# Designing a minibinder against a peptidyl-prolyl cis-trans isomerase

The binder covers a surface of peptidyl-prolyl cis-trans isomerase where strands bearing hydrophobic side chains and an arginine are bordered by a short helical stretch and by loops rich in glycine and charged residues. The binder has 67 residues and lays its second helix across this surface.

Target sequence: MSVATMSTNHGDITIELFDEDAPKTVENFKKLAADGFYDGLIFHRIIKDFMIQGGCPQGTGTGGPGYTFEDEINDHKAVRGSLAMANAGPNTNGSQFFIVTLEATPWLDGKHTVFGQVTDGMDVVDTLEGLPTDGRDKPREDAKIDKLTIT

Starting binder sequence: QKREMTPFEAVVHFLLTYDGPIDSFERYILNFKLKKFLKEGLLSKSRYEKLVKRANELNAKYIKEHQ

A model of the two together, with the target as the first chain:
């Protein structure tokens, strides 16, 4: 079982990764993290009472790592603290992810790979969720991932 | 100098003026926001249903383009 530590400018978030239930997704996340891909990226979309989204290299929501890969739908539901892949529809996973803040999001079940669960620092996630945003849900002051490491 | 739109105004403006495709995740986000606006009393049920239908139509364009 792998553990991600996401160090943000508002504190640290610790996430258990589901290596066996979403192996390709977890390996992609590990590789990008090891390459420093996520370091310095922002949460470019925050929707209060729903989720925070990041992992776009341009900070716009339109970018990714230059490739896509298939969904790994599994029995994990997208609930508060779930780490899931953002996408543009079936089998379009790249680098973007979201952390759920709502208690449950059943309308997303079966549509996004759930590949982790926050185990510590949900108060940090809640702080990020509460940041002031513009009309496109982007934080007015950058919510930055300073470092993402996986052990 | 112009006043910024509220989140409600921005969503309604987008759905009434944009005529291109939107992907499925964007549709889910818009539907979530529209449902929240309905619960907050910012939309009538009739207007809510029309805007949800509009979001679905834009998403259908995306699906067709990416088949």
């Amino acid at each position: 079982m792998s553990v991600a530590t996401m160090s943000t400018n508002h504190g640290d978030i610790t996430i258990e990764l589901f290596d066996e239930d979403a192996p390709k997704t977890v390996e992609n996340f590990k590789k990008l993290a090891a390459d420093g891909f996520y370091d310095g990226l922002i949460f470019h979309r925050i929707i209060k009472d729903f989720m925070i989204q990041g992992g776009c290299p341009q900070g716009t929501g339109t970018g990714g790592p230059g490739y896509t890969f298939e969904d790994e739908i599994n029995d994990h539901k997208a609930v508060r603290g779930s780490l899931a892949m953002a996408n543009a529809g079936p089998n379009t996973n790249g680098s973007q992810f979201f952390i759920v803040t709502l208690e449950a999001t059943p309308w997303l079940d079966g549509k996004h790979t759930v590949f982790g669960q926050v185990t510590d620092g949900m108060d940090v996630v809640d702080t990020l969720e509460g940041l002031p945003t513009d009309g496109r849900d982007k934080p007015r002051e950058d919510a930055k991932i300073d470092k993402l490491t996986i052990t | 100098q112009k006043r910024e739109m509220t989140p409600f105004e921005a969503v309604v403006h987008f759905l009434l003026t944009y005529d291109g495709p939107i992907d499925s995740f964007e549709r889910y986000i818009l539907n979530f926001k529209l449902k929240k606006f309905l619960k907050e009393g910012l939309l009538s049920k009739s207007r809510y249903e029309k805007l949800v239908k509009r979001a679905n139509e834009l998403n259908a364009k995306y699906i067709k383009e990416h088949q």

All structures and outcomes here are computed, so every change in binding is a prediction rather than a measurement. Each design makes one or two swaps in the incumbent, the best binder so far, and is compared with it.

## P7→K

Binder P7, in the first helix, makes no lasting contact with the target. With lysine in its place, the modelled interface improves, and this design becomes the incumbent.

K7 forms a salt bridge with target D137 and hydrogen bonds to T133 and the backbone of D134. A long, positively charged side chain probably suits this loop because it can reach both a carboxylate and nearby oxygen atoms, which proline cannot do.

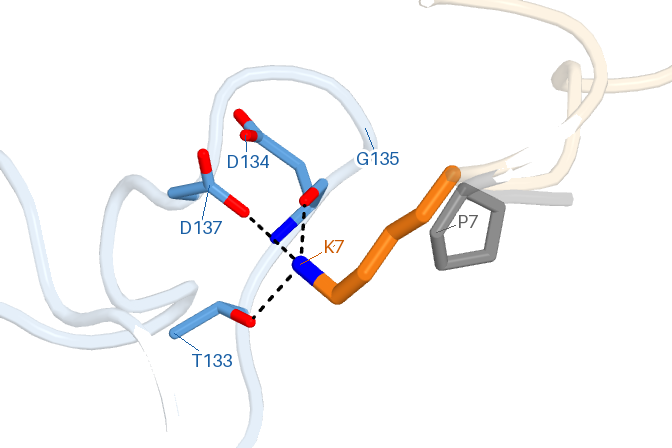
P7→K beside target T133, D134, G135 and D137, with the old side chain in gray, the new one in orange and target residues in blue. Throughout, dashed lines are the polar contacts of just the one model drawn; the text goes by what most predictions agree on, which may be fewer bonds.

## S24→P

Binder S24 opens the second helix and only grazes target A88. The proline design is predicted to bind more tightly, so P24 is carried forward.

Its ring rests against target G89. Glycine has no side chain, which lets a compact ring approach the backbone closely. Proline also fits well at the start of a helix, and may steady this end of the binder.

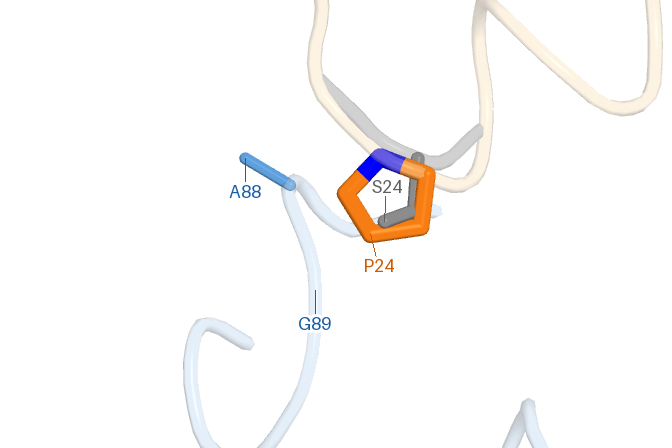
S24→P with target A88 and G89.

## K36→R

Binder K36, farther along the second helix, makes a salt bridge with target D49 and a hydrogen bond to the backbone of K48. Arginine here is disfavored by the calculation, and K36 stays.

R36 keeps both interactions, so the local contacts do not explain the result. Elsewhere, binder A10, F25 and F32 lose their packing against target G135, A86 and W107, respectively. Binder Y28 gains a hydrogen bond to target K111, but binder E4 moves near the similarly charged D134. Accommodating arginine may shift the whole binder a little.

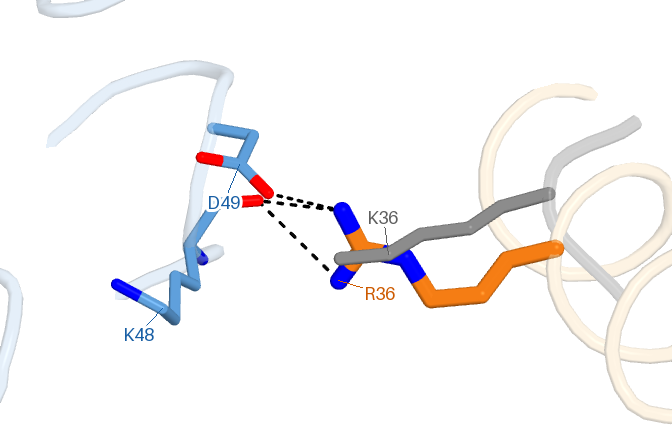
K36→R with target K48 and D49.

## Y62→L

From the third helix, binder Y62 hydrogen bonds to the backbone of target A88. When it becomes leucine, the modelled interface deteriorates sharply, and the swap is dropped.

L62 only brushes A88. Binder F25 also loses contact with target A86, while binder F32 loses W107 and picks up D49. Leucine removes the hydroxyl and the aromatic ring at once, so this design alone cannot say which matters. The distant changes suggest that position 62 helps to seat the second helix.

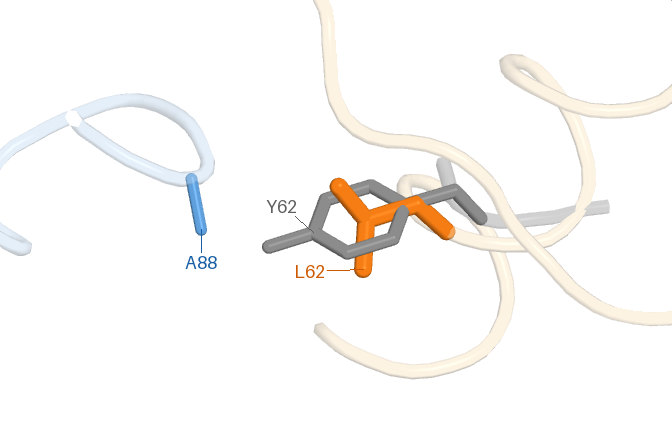
Y62→L with target A88.

## A10→V and Y28→E

Binder A10, in the first helix, lies against target G135. Binder Y28, in the second, rests on target W107, L108 and K111. With valine and glutamate in these positions, the design is predicted to bind better, and both swaps enter the incumbent.

V10 still meets G135, now with a larger nonpolar side chain. E28 gives up W107 but stays against L108, forms a salt bridge with K111 and hydrogen bonds to target H112. Binder I29 and K33 lose their packing on target I47. An acid plausibly complements the lysine and histidine better than tyrosine does, although the gain cannot be divided between the two swaps.

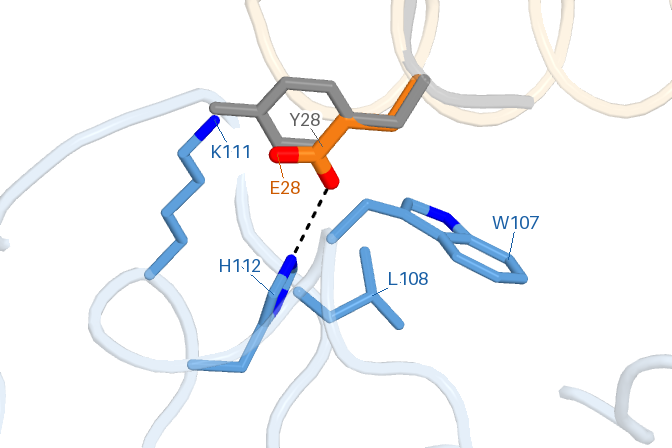
Y28→E with target W107, L108, K111 and H112.

## E26→D and K33→Q

Both positions lie in the binder's second helix and form salt bridges, E26 with target R45 and K33 with target D137. The paired swap is predicted to bind more weakly and is not kept.

The shorter D26 still pairs with R45, whereas neutral Q33 merely skims I47 and D137. Binder K7 loses its contacts with target T133 and G135, and binder E28 loses its bridge to K111. New packing by binder P24 and I29 does not appear to compensate. The missing charge at 33 is a likely cost, but the shorter acid at 26 could also pull the helix out of place.

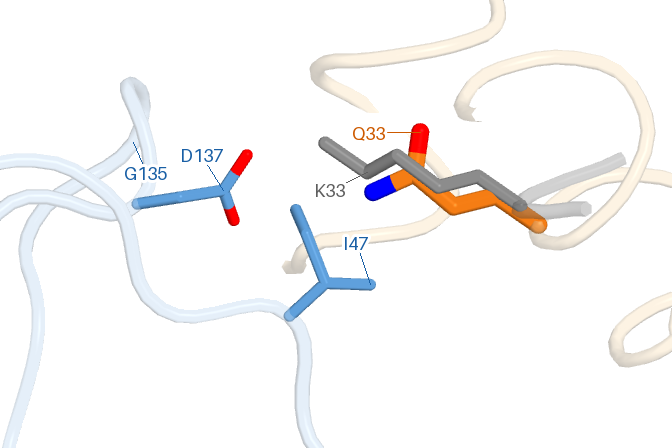
K33→Q with target I47, G135 and D137.

## K36→Y

Tyrosine replaces the binder lysine that engages target D49 and the K48 backbone. Predicted binding is essentially unchanged, and the incumbent stands.

Y36 has only a glancing contact with D49, while binder I29 gains packing against target R45. The lysine's polar interactions seem to be worth little overall, perhaps because water competes well for charged groups at the edge of an interface.

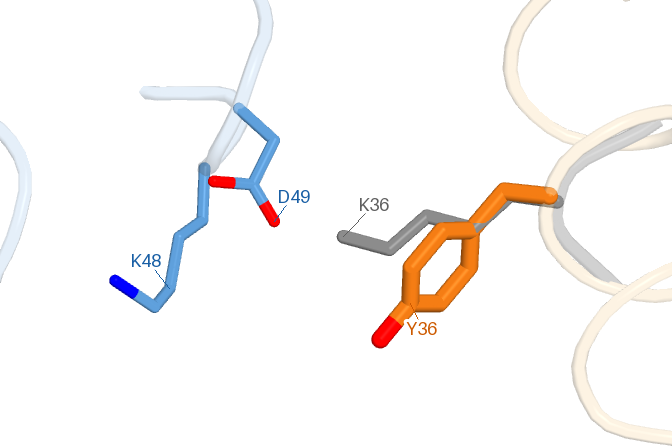
K36→Y with target K48 and D49.

## E26→P

Binder E26, the partner of target R45, becomes proline. The calculation strongly disfavors this design, so the glutamate remains.

P26 has no persistent contact with the target, and the only gain is binder I29 settling against target I47. Leaving R45 without its acidic partner is the likely penalty. Proline may also distort the backbone next to binder F25, so the charge need not account for the whole effect.

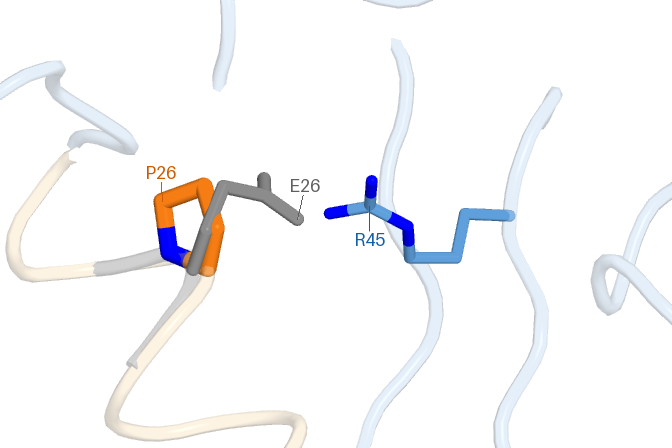
E26→P with target R45.

## E28→H and K33→R

Binder E28 contacts target L108, K111 and H112, and binder K33 pairs with target D137. Histidine and arginine together give a design predicted to bind much worse, and neither is adopted.

R33 preserves the bridge to D137. H28 lies against W107, L108 and K111, much as tyrosine did, without the salt bridge to K111 or the hydrogen bond to H112. This fits a preference for an acid at 28, though a cost from the bulkier R33 cannot be excluded.

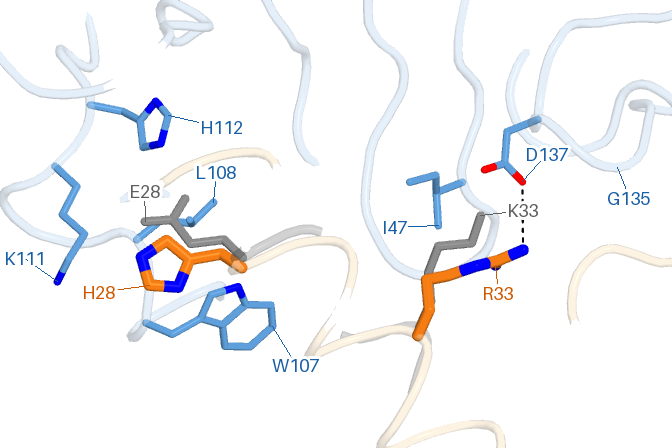
E28→H and K33→R with target I47, W107, L108, K111, H112, G135 and D137.

## K36→F

Here binder K36, which binds target D49 and the K48 backbone in the model, becomes phenylalanine. The calculation rates the two designs about equally, and lysine is retained.

F36 finds no stable partner on the target. As with tyrosine, the salt bridge disappears at no clear cost. Since arginine keeps that bridge and fares worse, charge pairing seems a poor guide to this position.

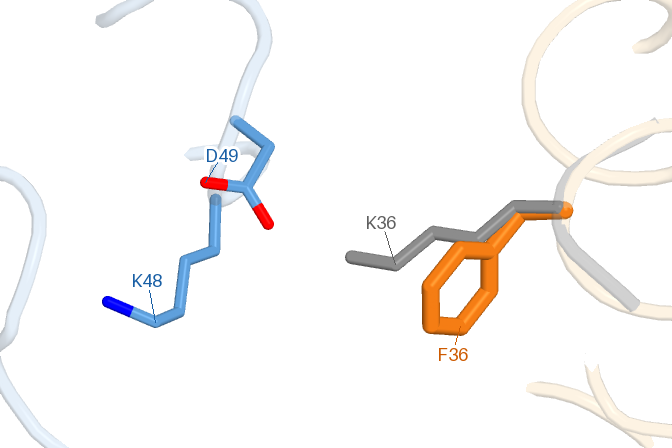
K36→F with target K48 and D49.

## Y62→F

This swap removes only the hydroxyl of binder Y62, the group that hydrogen bonds to the backbone of target A88. The modelled interface neither improves nor deteriorates appreciably, so Y62 stays.

F62 touches A88 only lightly, and the hydrogen bond is gone. Set beside the large loss with leucine, this suggests that the aromatic ring is the useful part, possibly because it supports the binder's own helix packing.

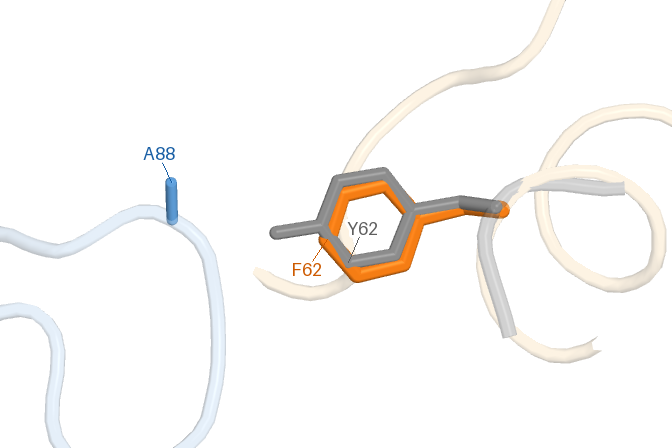
Y62→F with target A88.

## L42→K

Binder L42 lies in a loop and has no regular contact with the target. Lysine makes no real difference to predicted binding and is not carried forward.

K42 does not engage the target either. The position probably lies too far from the interface for this change in chemistry to matter.

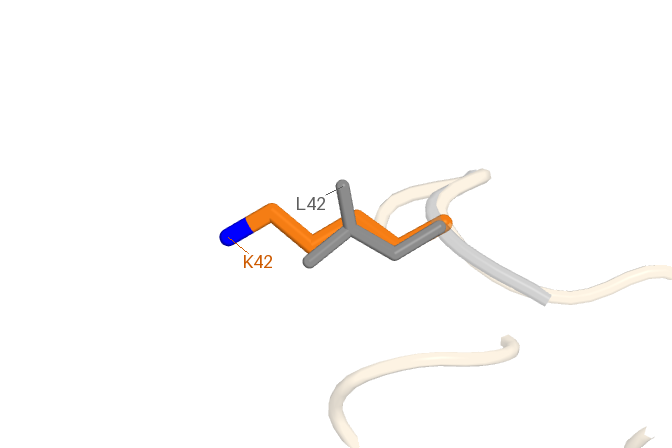
L42→K, with no target residue near enough to be drawn.

## F32→Y and Y62→N

Binder F32, in the second helix, sits against the hydrophobic target residues I47, F50 and W107, while binder Y62 hydrogen bonds to the A88 backbone. With both swaps the modelled interface deteriorates, and the incumbent is unchanged.

Y32 keeps the hydrophobic contacts and adds a hydrogen bond to the backbone of target D49. N62 no longer reaches the target. Loss of the ring at 62 is the likelier cause, in line with the leucine and phenylalanine designs, but the effect of Y32 alone is unknown.

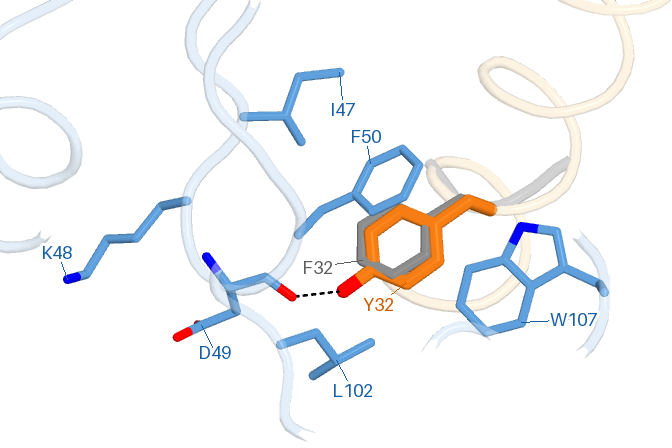
F32→Y with target I47, K48, D49, F50, L102 and W107.

## K7→Y and V10→K

In the incumbent, binder K7 engages target T133, D134, G135 and D137, and binder V10 lies against G135. The design carrying tyrosine and lysine is predicted to bind worse and is set aside.

Y7 rests against D137 and hydrogen bonds to it, but lacks the salt bridge and the other loop contacts. K10 hardly meets G135. Binder I29 and K33 gain some packing, on target R45 and I47. Moving the positive charge along the first helix apparently fails to restore the hold on the loop, and either swap could contribute.

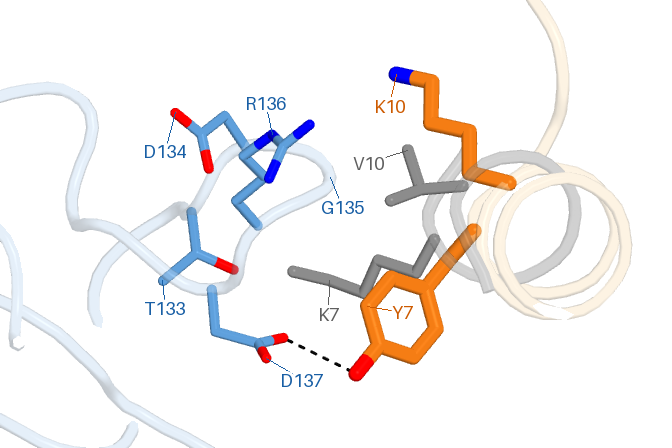
K7→Y and V10→K with target T133, D134, G135, R136 and D137.

## I29→V

Binder I29, in the second helix, makes only faint contact with target R45, I47, F50, M51 and Q53. Valine is predicted to bind about as well, and isoleucine is kept.

V29 settles against R45. Both side chains are branched and nonpolar, and the extra carbon of isoleucine seems to add little when it fits so loosely.

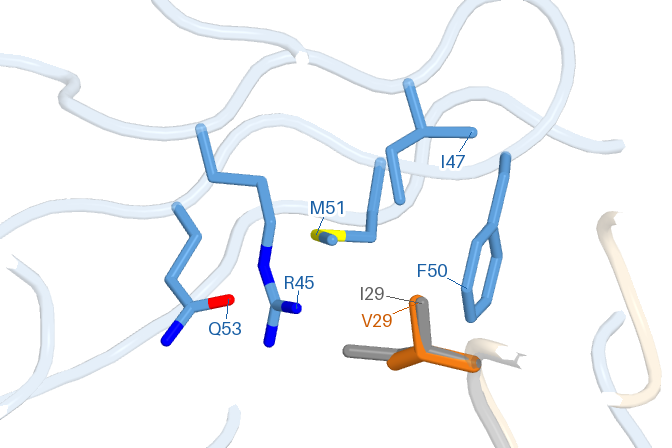
I29→V with target R45, I47, F50, M51 and Q53.

## F25→E and E26→M

Binder F25 nestles against target A86, F98 and H112, and its neighbor E26 pairs with target R45. Changing them to glutamate and methionine is heavily disfavored by the calculation, and both swaps are discarded.

The design cannot be placed reliably on the target, so no new contacts can be described. It plausibly suffers from putting a charge into a largely nonpolar site while also removing the partner of R45. The two effects cannot be separated here.

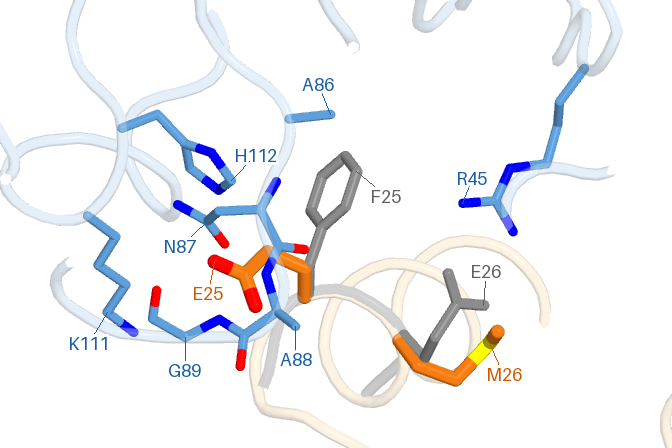
F25→E and E26→M laid onto the incumbent's pose, with target R45, A86, N87, A88, G89, K111 and H112.

## K7→E and P24→I

Binder K7 contacts the target loop from T133 to D137, and binder P24 rests on target G89. Together, glutamate and isoleucine are predicted to bind more weakly, so K7 and P24 remain.

I24 still lies against G89, but E7 brings a negative charge next to D137. Binder E28 and K36 lose their salt bridges, while binder I29 and K33 gain packing. Repulsion at position 7 is a likely cause, consistent with the gain from lysine alone, though losing the proline may add to it.

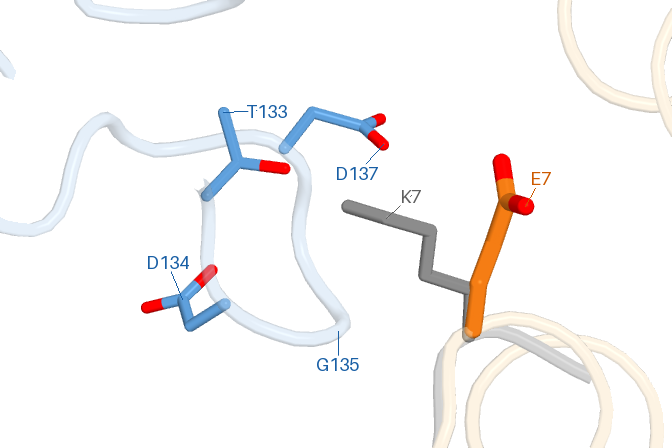
K7→E with target T133, D134, G135 and D137.

## E4→D

Binder E4, in the loop before the first helix, forms a salt bridge with target R140 but also lies near the acidic D134. Aspartate leaves predicted binding much the same, and E4 is kept.

D4 maintains the bridge and is no longer close to D134. That relief brings no clear benefit, perhaps because a flexible loop can accommodate either acid.

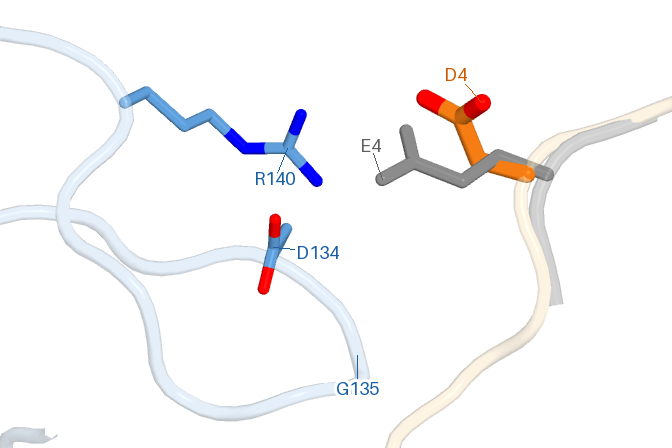
E4→D with target D134, G135 and R140.

## The best design and what the target favors

The best design carries P7→K, S24→P, A10→V and Y28→E. It is predicted to bind far better than the starting binder, and its interface is modelled with confidence.

Best binder sequence: QKREMTKFEVVVHFLLTYDGPIDPFEREILNFKLKKFLKEGLLSKSRYEKLVKRANELNAKYIKEHQ

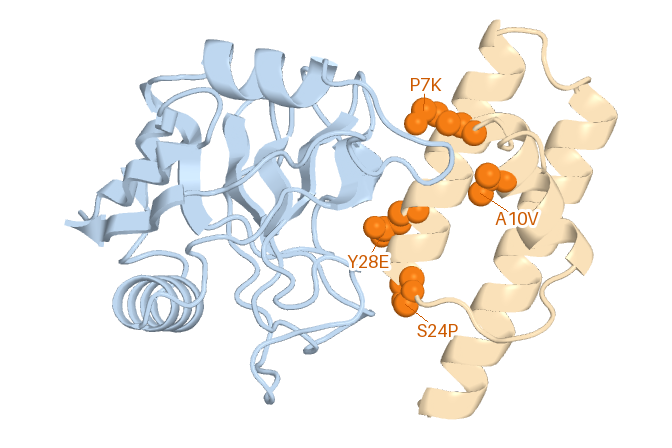
The whole complex, with the target in pale blue, the binder in pale orange and side chains that differ from the start as orange spheres.

The predictions favor a second helix with aromatic anchors flanked by complementary charges. Binder F25 sits against target A86, F98 and H112, and binder F32 against I47, F50 and W107, though neither is tested alone. Acids at binder positions 26 and 28 meet target R45 and the K111–H112 pair. Lysines at 7 and 33 meet target D137, with the clearer evidence for position 7. Proline at 24 and valine at 10 fit against target G89 and G135, the valine supported only in combination with E28. Position 62 appears to need an aromatic ring, with or without a hydroxyl.

The calculation tolerates aspartate at binder position 4, valine at 29, an aromatic residue at 36 and lysine at 42. It argues against proline at 26, arginine at 36 and leucine at 62. On the weaker evidence of paired swaps, it also argues against an acid at 7 or 25 and against removing the charge at 28 or 33.